# An antibody Fv against a MoaD/ThiS family protein

The target was a MoaD/ThiS family protein from Bacteroidota.

Target sequence: MTITVLMFGRIAELTGAQRQTLHDIPDTNRLQQHVTQMYPDMANLTYSIAVNTVMIRENTALTDGDTIALMPPFSGG

Starting Fv, numbered sequentially along each chain: VH: QVQLQQPGAEVVKPGASVRLSCKASGYDFTQYFMNWVKQRPGQGLEWIGNILPGVSLINHNEKFKSKATLTADTSSSTAYMQLSSLTSDDSAVYYCARLDMDDGALDYWGQGTTLTVSS VL: DVQMTQSPASLSVSVGETVTITCRASENINGNLAWYQQKQGKSPQLLVYAASNLAAGVPSRFSGSGSGTQYSLKINSLQSEDFGSYYCQHSDQKSLTFGSGTKLEIK

Structure prediction before any mutation:
């Protein structure tokens, strides 16, 4: 099971990437845990998640071929 | 250097549709929301909607949801807005503007397209 | 949606005066507010982002302030090139709202 993660704004700066392919991540909570493990500074950053063009607010299951966007909170703090 | 290029003017008949374009250069087109803004003569700024071209995420001002259709062509770095069922109320200047997600602000603007709906 | 109430609608002032323009949000926007200047016949230009940060190239006589629901743009020692219209703006992940605008005219 493979997903594509797109990263925007300061998230792309922190991670050094605009795109990553990840394997065997079953939901968005696990995705967030994986991202924080890879990039510890992400733990201090609030960000929004879209799955396949839909903004999500709760833990969301992921399936093969899903595209996820990680976006910063539009300033403020 | 960031540039957003728009045609200067469009003249169309009532009841028709028009597609306005905004060609971006000097930055990664897929990394920023592209916004569309309406301004009638002597009036304020009114947000129509935006698109994040990298994922085709689209948001509308509810007022314009049935009027405006937003698309983007990543291969040409061009955003499009189609306005349908045109009336004289649609006569305005239409700007495209780039949103910096980190700043929450429209940091670069096109020069605007003046749309005239004339019978 | 967040509503933005901007005041005054217009001002007639002289060069050298200090002006303050205000924006009120219908709910707490946590400083996510920008200010734009639009000269007649031109595109708007960003002045201030995140309530108080000056955009690149903006003269230091401009300043933004505020928090919660109340925000202000201040222009100290007004110059002749500052006349035009001013707009506040708020955005989130799904929407963007402008204030109604303030027309700044030479007295």
């Amino acid at each position: 099971m493979t997903i594509t993660v797109l990263m925007f704004g300061r998230i792309a700066e922190l991670t050094g990437a605009q795109r990553q392919t990840l394997h065997d991540i079953p939901d968005t909570n696990r995705l967030q845990q994986h991202v924080t493990q890879m990039y510890p500074d992400m733990a201090n950053l609030t960000y929004s998640i879209a799955v396949n063009t839909v903004m999500i607010r709760e833990n969301t299951a992921l399936t093969d071929g899903d595209t996820i966007a990680l976006m910063p909170p539009f300033s403020g703090g | 250097q960031v540039q957003l290029q728009q045609p200067g003017a469009e003249v169309v008949k009532p009841g028709a549709s028009v597609r306005l374009s905004c060609k971006a250069s000097g930055y990664d087109f897929t990394q920023y929301f592209m916004n569309w803004v309406k301004q009638r003569p002597g009036q304020g700024l009114e947000w129509i909607g935006n698109i994040l071209p990298g994922v085709s995420l689209i948001n509308h001002n509810e007022k314009f949801k049935s009027k405006a259709t937003l698309t983007a062509d990543t291969s040409s770095s061009t955003a499009y807005m189609q306005l349908s069922s045109l009336t004289s109320d649609d006569s305005a200047v239409y700007y495209c503007a780039r949103l910096d997600m980190d700043d929450g602000a429209l940091d670069y603007w096109g020069q605007g397209t003046t749309l005239t709906v004339s019978s | 949606d967040v509503q933005m109430t901007q005041s005054p609608a217009s001002l007639s002032v002289s060069v050298g005066e200090t002006v303050t323009i205000t924006c009120r949000a219908s709910e707490n926007i946590n400083g996510n507010l920008a200010w734009y200047q639009q000269k007649q016949g031109k595109s708007p230009q960003l002045l201030v982002y995140a309530a108080s940060n000056l955009a690149a190239g903006v003269p230091s006589r401009f300043s933004g302030s505020g928090s919660g629901t109340q925000y202000s743009l201040k222009i100290n020692s007004l110059q002749s090139e500052d006349f035009g219209s001013y707009y506040c703006q708020h955005s989130d992940q799904k929407s963007l709202t402008f204030g109604s605008g303030t027309k700044l005219e030479i007295k």

All structures and binding changes described here were computed predictions, not measurements.

## Around target Phe8 and Phe74

The first mutant combined heavy-chain Asp103→Tyr/light-chain Asp92→Ser. The two aspartates had only grazed target Ser75 and Phe74, respectively. Binding was expected to fall sharply relative to the parent sequence, meaning the best design so far, which therefore stayed in place. No reliable binding pose emerged, and such faint original contacts did not explain the loss.

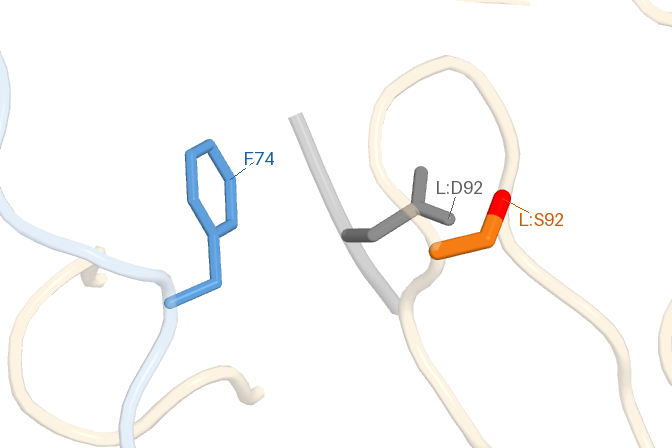
Light-chain Asp92→Ser near target Phe74, overlaid on the parent's pose, with the old side chain gray, the new one orange and target residues blue. These views use one predicted model apiece and draw its polar contacts as dashes; the text follows the consensus of the predictions, so the two can differ.

Heavy-chain Gln31→Met/light-chain Asp92→Thr came next. Gln31 had rested against target Phe8 and Gln18 and hydrogen-bonded to the backbone of Met7, while Asp92 skirted Phe74. Predicted affinity was lower than the parent's. Met31 kept the packing without the hydrogen bond, Thr92 remained peripheral, and light-chain Gln93 no longer lay against target Ser48. Losing the glutamine amide may have mattered, but neither change was isolated.

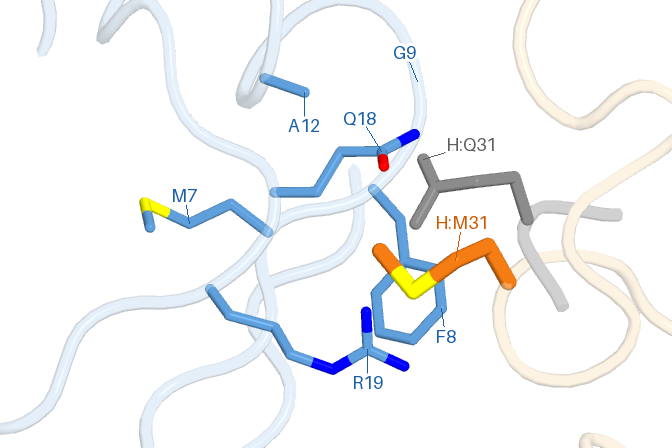
Heavy-chain Gln31→Met with target Met7, Phe8 and Gln18.

Heavy-chain Gln31→Tyr/Met101→Asp replaced the same glutamine and a methionine nestled among target Phe8, Met71, Pro72 and Phe74. The prediction was much weaker binding, with no dependable pose. A carboxylate would be costly to bury among those nonpolar residues, although the tyrosine could also have been responsible.

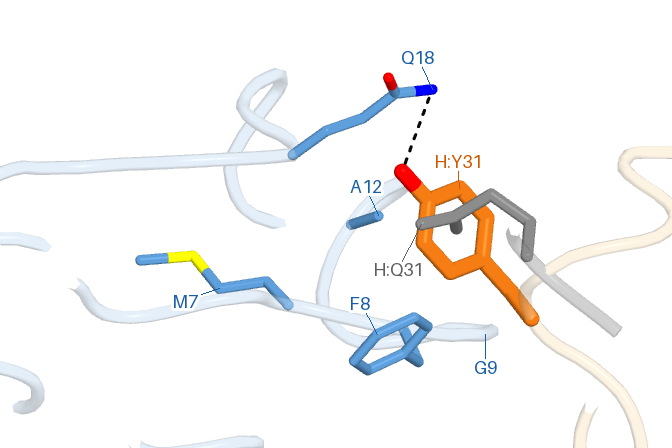
Heavy-chain Gln31→Tyr with target Met7, Phe8 and Gln18.

Heavy-chain Leu52→Gln altered only a leucine lying against target Phe8. Binding was expected to decrease from that of the parent sequence. Gln52 still reached the ring, and heavy-chain Val55 now touched it too. The likely cost was chemical: an amide gives up favorable interactions with water when pressed against a hydrocarbon surface.

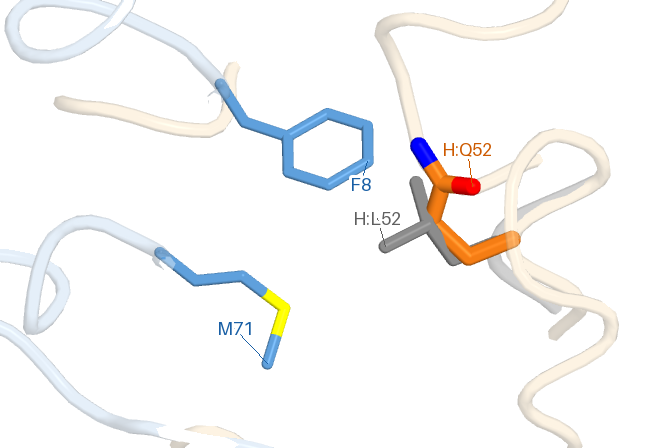
Heavy-chain Leu52→Gln with target Phe8 and Met71.

Heavy-chain Gly104→Phe/light-chain Ser91→Lys enlarged two residues at the fringe of target Phe74. The mutant's modelled affinity was below the parent's. Both new side chains met Phe74, and Phe104 also reached target Pro73. However, heavy-chain Gln31 lost its hydrogen bond, heavy-chain Met101 left target Pro72, and light-chain Asn32 left target Ser75. The added bulk may have displaced the surrounding loops.

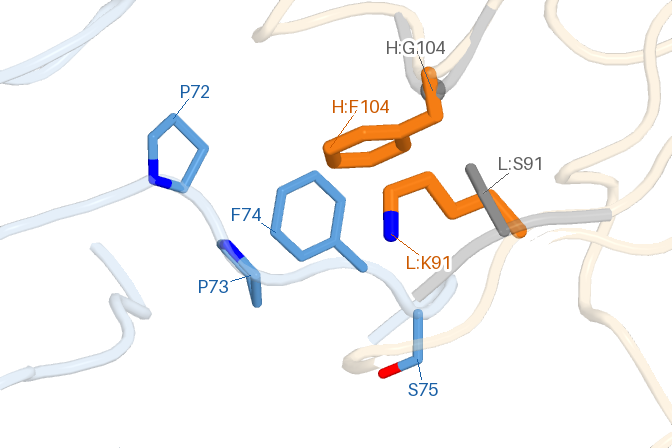
Heavy-chain Gly104→Phe/light-chain Ser91→Lys with target Pro73, Phe74 and Ser75.

Heavy-chain Leu52→Arg/Leu99→Glu put charges in place of leucines touching target Phe8 and Phe74, respectively. The predicted result was a large loss of binding, and the complex could not be modelled with confidence. Either charge might have been poorly accommodated beside an aromatic ring, though the earlier glutamine mutant had already suggested that position 52 disfavored polarity.

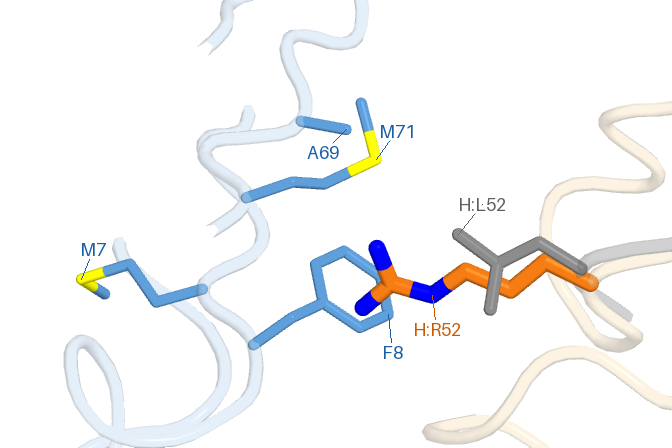
Heavy-chain Leu52→Arg overlaid on the parent's pose, with target Phe8 and Met71.

Heavy-chain Gln31→Ile changed only the residue contacting target Met7, Phe8 and Gln18. Binding was expected to drop steeply relative to the parent sequence, and no trustworthy pose was found. Together with the methionine and tyrosine mutants, this suggested that the site suited a flexible, polar side chain better than a more hydrophobic one.

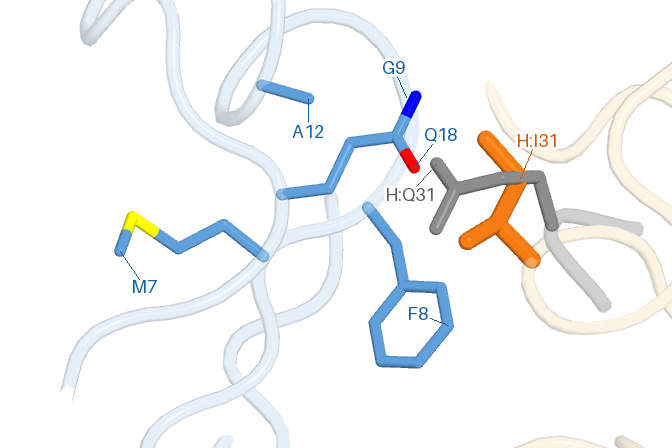
Heavy-chain Gln31→Ile with target Met7, Phe8 and Gln18.

## The heavy-chain CDR2 and CDR3 contacts

In heavy-chain Leu57→Glu/Asp103→Glu, the leucine had covered target Thr53, Met55 and Met71, and the aspartate had brushed Ser75. Affinity appeared lower than the parent's in the model. Neither glutamate held a lasting contact, and heavy-chain Phe33 parted from target Met71. Stripping the nonpolar cover from the target's methionines was a plausible cause, though not a separately tested one.

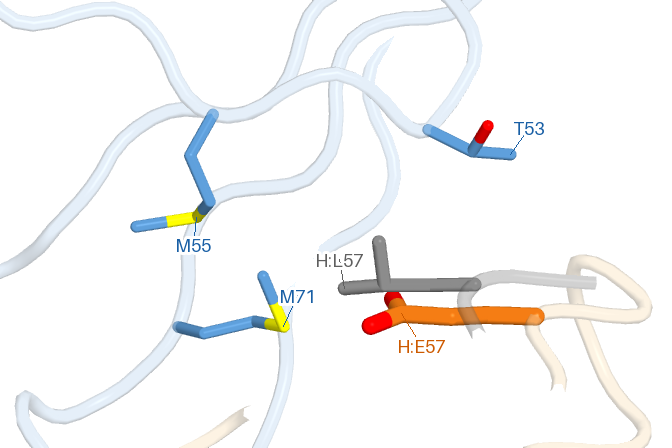
Heavy-chain Leu57→Glu with target Thr53, Met55 and Met71.

Heavy-chain Leu99→Lys replaced a leucine resting on target Phe74. Predicted binding was essentially unchanged, and the parent sequence was retained. Lys99 made no persistent contact with the target, and heavy-chain Gln31 lost its bond to target Met7. Neither that bond nor the leucine's contact seemed essential, so the glutamine's value probably went beyond its hydrogen bond.

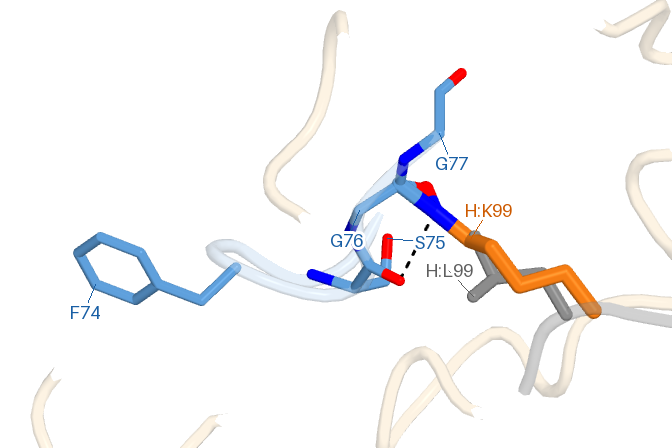
Heavy-chain Leu99→Lys with target Phe74 and Ser75.

Heavy-chain Asp102→Gly removed a side chain that lay against target Gly9 and Arg10, hydrogen-bonded to the Arg10 backbone and sat near the like charge of Glu13. Binding was expected to be far weaker than the parent's, and the mutant found no convincing pose. Any relief from repulsion was apparently outweighed by the loss of an anchor, and glycine may also have loosened the loop.

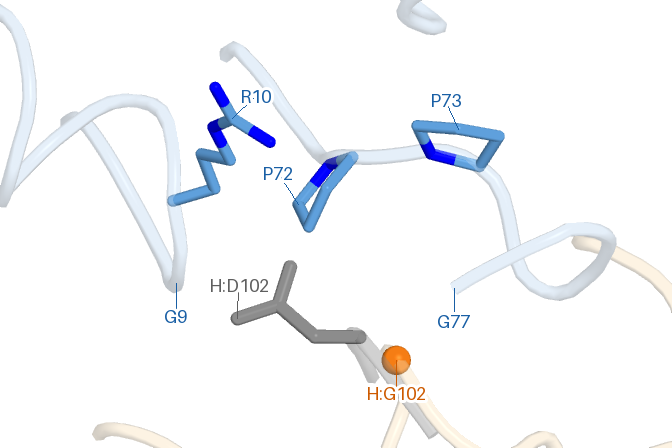
Heavy-chain Asp102→Gly with target Gly9 and Arg10.

Heavy-chain Gly54→Ile/Val55→Leu added bulk beside target Leu6, which the glycine had skimmed and the valine had touched more fully. Computed affinity was about the same, so the changes were not kept. Ile54 met target Leu6 and Phe8, and Leu55 met Leu6 and Thr67. Meanwhile, heavy-chain Gln31 lost its contacts with target Met7 and Gln18, and heavy-chain Phe33 left target Phe74. The gains and losses may simply have cancelled.

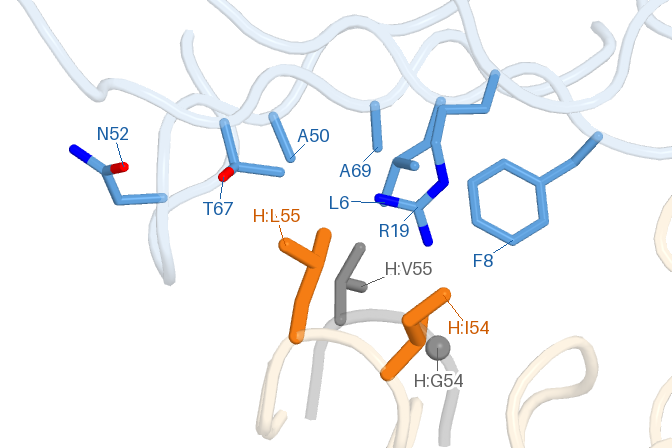
Heavy-chain Gly54→Ile/Val55→Leu with target Leu6, Phe8 and Thr67.

## Light-chain CDR3 and target Met55

Heavy-chain Val55→Ile/light-chain Gln93→Tyr changed the valine on target Leu6 and a glutamine that hydrogen-bonded to target Ser48 while touching Met55 and Phe74. Predicted binding improved, and this mutant became the parent sequence. Tyr93 lay against target Met55, Met71, Pro72 and Phe74 and hydrogen-bonded to the Pro72 backbone. Ile55 made only glancing contacts, while heavy-chain Asp102 and Asp103 gained hydrogen bonds to target Ser75 and heavy-chain Gln31 lost its bond to Met7. A ring with a hydroxyl tip seemed well suited to a nonpolar patch with exposed backbone, but the credit belonged to the pair.

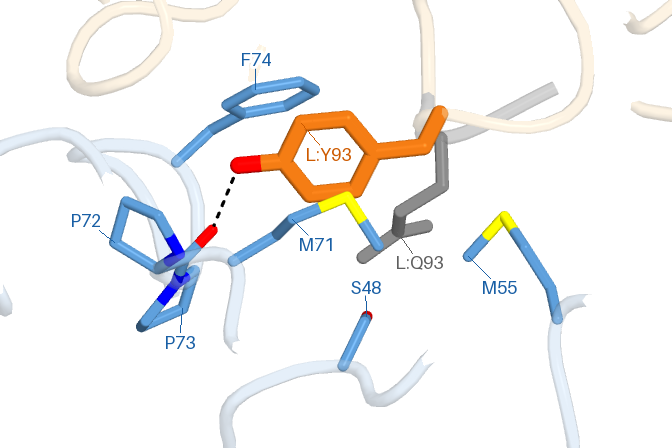
Light-chain Gln93→Tyr with target Ser48, Met55, Met71, Pro72 and Phe74.

Light-chain Lys94→Glu reversed the charge of a residue that touched target Met55 and, in the starting design, had been close to target Arg57. Binding was expected to increase over the parent's, and the change was carried forward. Glu94 preserved the Met55 contact and formed a salt bridge with Arg57. Because this was the only change, charge complementarity was the likely explanation.

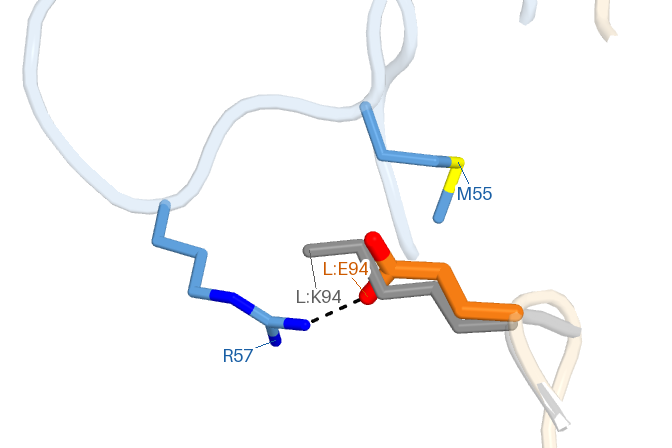
Light-chain Lys94→Glu with target Met55 and Arg57.

## The target's hydrophobic face and C-terminal tail

Heavy-chain Leu52→Asn/Gly104→Asp replaced the leucine on target Phe8 and the glycine bordering Phe74. Modelled affinity was far below that of the parent sequence. Asn52 stayed against Phe8, and Asp104 hydrogen-bonded to target Ser75, but heavy-chain Asp102 lost its own bonds to that serine and heavy-chain Leu99 left Phe74. The new hydrogen bonds apparently displaced existing ones, while position 52 again carried an amide against a nonpolar ring.

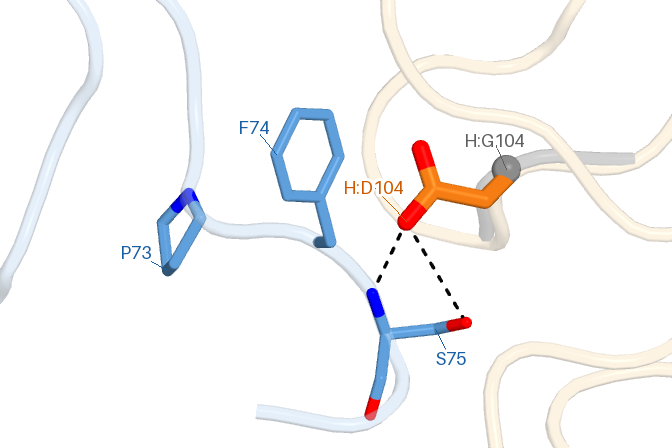
Heavy-chain Gly104→Asp with target Pro73, Phe74 and Ser75.

Heavy-chain Leu52→Tyr/Asp103→Glu altered the same Phe8 contact and an aspartate now hydrogen-bonded to target Ser75. The prediction was severely weakened binding. Tyr52 still touched Phe8 and Glu103 bonded to Ser75 through its backbone, but heavy-chain Met101 lost contact with target Phe8 and Met71. The larger ring may have crowded the methionine out, though the glutamate's share was unknown.

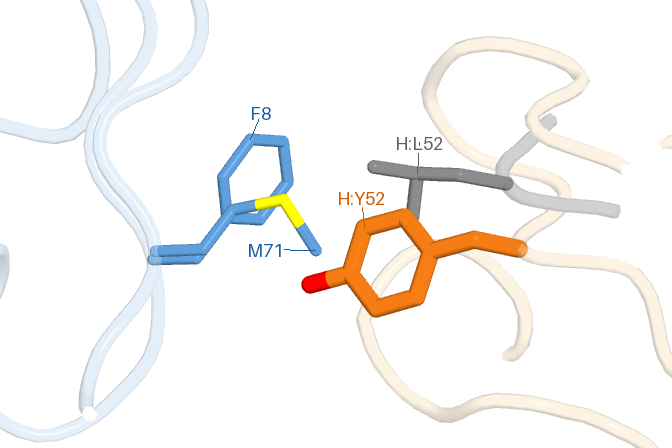
Heavy-chain Leu52→Tyr with target Phe8 and Met71.

In heavy-chain Leu57→Met/Leu99→Phe, the first leucine had been touching target Val54, Met55 and Met71, and the second Phe74. Binding was expected to rise relative to the parent sequence, and both changes were adopted. Met57 lay across target Ala50, Thr53 and Met55, while Phe99 met Phe74. Heavy-chain Asp103 gave up its bond to target Ser75. Both changes kept nonpolar character, so a better fit of the flexible methionine, the aromatic pair or both was the probable reason.

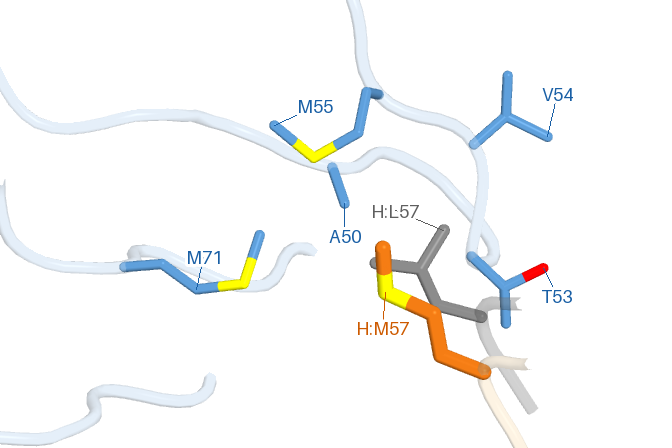
Heavy-chain Leu57→Met with target Ala50, Thr53, Val54, Met55 and Met71.

Heavy-chain Met57→Leu/light-chain Ala50→Tyr restored leucine over the target's Ala50, Thr53 and Met55 and enlarged an alanine beside target Ser75. Predicted affinity was lower than the parent's. Leu57 kept Thr53 and Met55 but missed target Ala50. Tyr50 spread along target Phe74, Ser75 and Gly76 and hydrogen-bonded to the Ser75 backbone. The result was consistent with a preference for methionine at position 57, but the tyrosine could equally have been unfavorable.

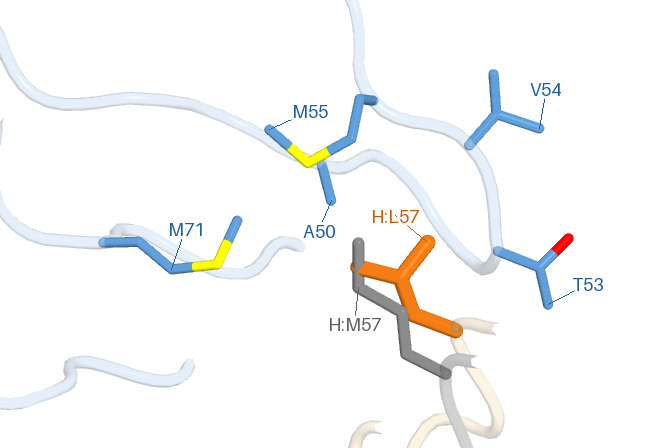
Heavy-chain Met57→Leu with target Ala50, Thr53 and Met55.

Heavy-chain Asp102→Leu/light-chain Asp92→Asn changed the aspartate held against target Gly9, Arg10 and Ser75, along with the one at the edge of Phe74. The model indicated a large loss of binding. Leu102 touched only Arg10 and made no hydrogen bonds, while Asn92 stayed marginal. Together with the glycine mutant, this suggested that position 102 needed the aspartate's polar grip, although the asparagine might have contributed.

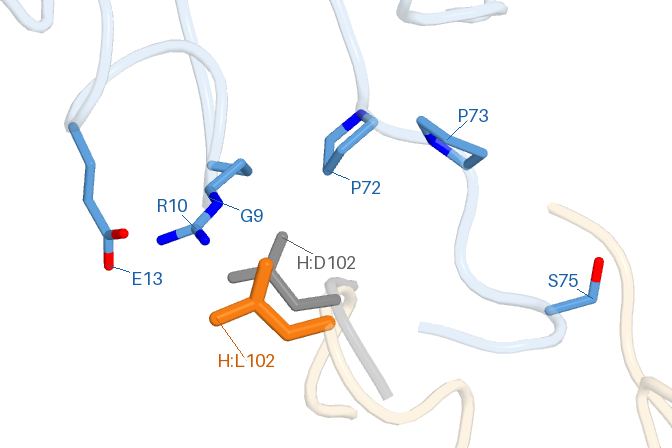
Heavy-chain Asp102→Leu with target Gly9, Arg10, Glu13 and Ser75.

## What this target wants from a binder

The best design carried heavy-chain Val55→Ile/Leu57→Met/Leu99→Phe and light-chain Gln93→Tyr/Lys94→Glu. It was predicted to bind far better than the starting Fv, with a confidently modelled interface.

Final sequence: VH: QVQLQQPGAEVVKPGASVRLSCKASGYDFTQYFMNWVKQRPGQGLEWIGNILPGISMINHNEKFKSKATLTADTSSSTAYMQLSSLTSDDSAVYYCARFDMDDGALDYWGQGTTLTVSS VL: DVQMTQSPASLSVSVGETVTITCRASENINGNLAWYQQKQGKSPQLLVYAASNLAAGVPSRFSGSGSGTQYSLKINSLQSEDFGSYYCQHSDYESLTFGSGTKLEIK

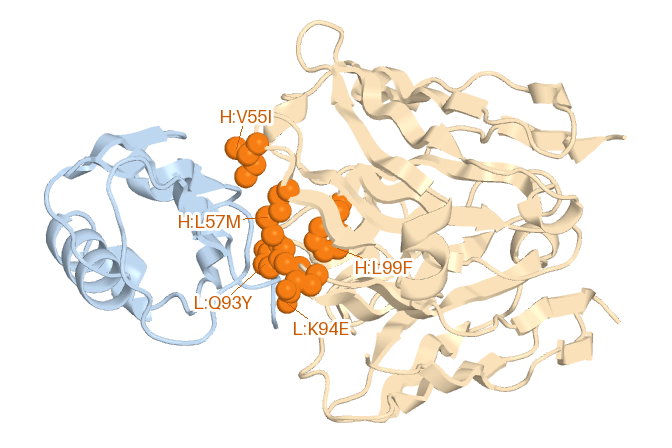
The final complex, with the target pale blue, the binder pale orange and side chains that differ from the start as orange spheres.

The predictions favored nonpolar cover for the target's Phe8, Met55, Met71 and Phe74. Heavy-chain Leu52 and Met101 supplied it at Phe8, heavy-chain Met57 at Met55, heavy-chain Phe33 and Met101 at Met71, and heavy-chain Phe99 at Phe74. Light-chain Tyr93 spanned much of this surface and bonded to the target's Pro72 backbone. Ile55, Met57, Phe99 and Tyr93 all arrived in paired changes, so their individual value remained uncertain.

Around that center, single changes showed a predicted preference for specific polar residues: heavy-chain Gln31 beside target Phe8 and Gln18, heavy-chain Asp102 at the target's Arg10 backbone, and light-chain Glu94 opposite target Arg57.

The predictions argued against replacing heavy-chain Gln31 or Asp102 and against polarity at heavy-chain 52. Less certainly, they disfavored acidic side chains at heavy-chain 57, 99 and 101, and extra bulk at heavy-chain 52, 103 and 104. Added contacts along the target's tail, from Phe74 to Gly76, did not by themselves ensure better predicted binding, and often came at the expense of contacts already in place.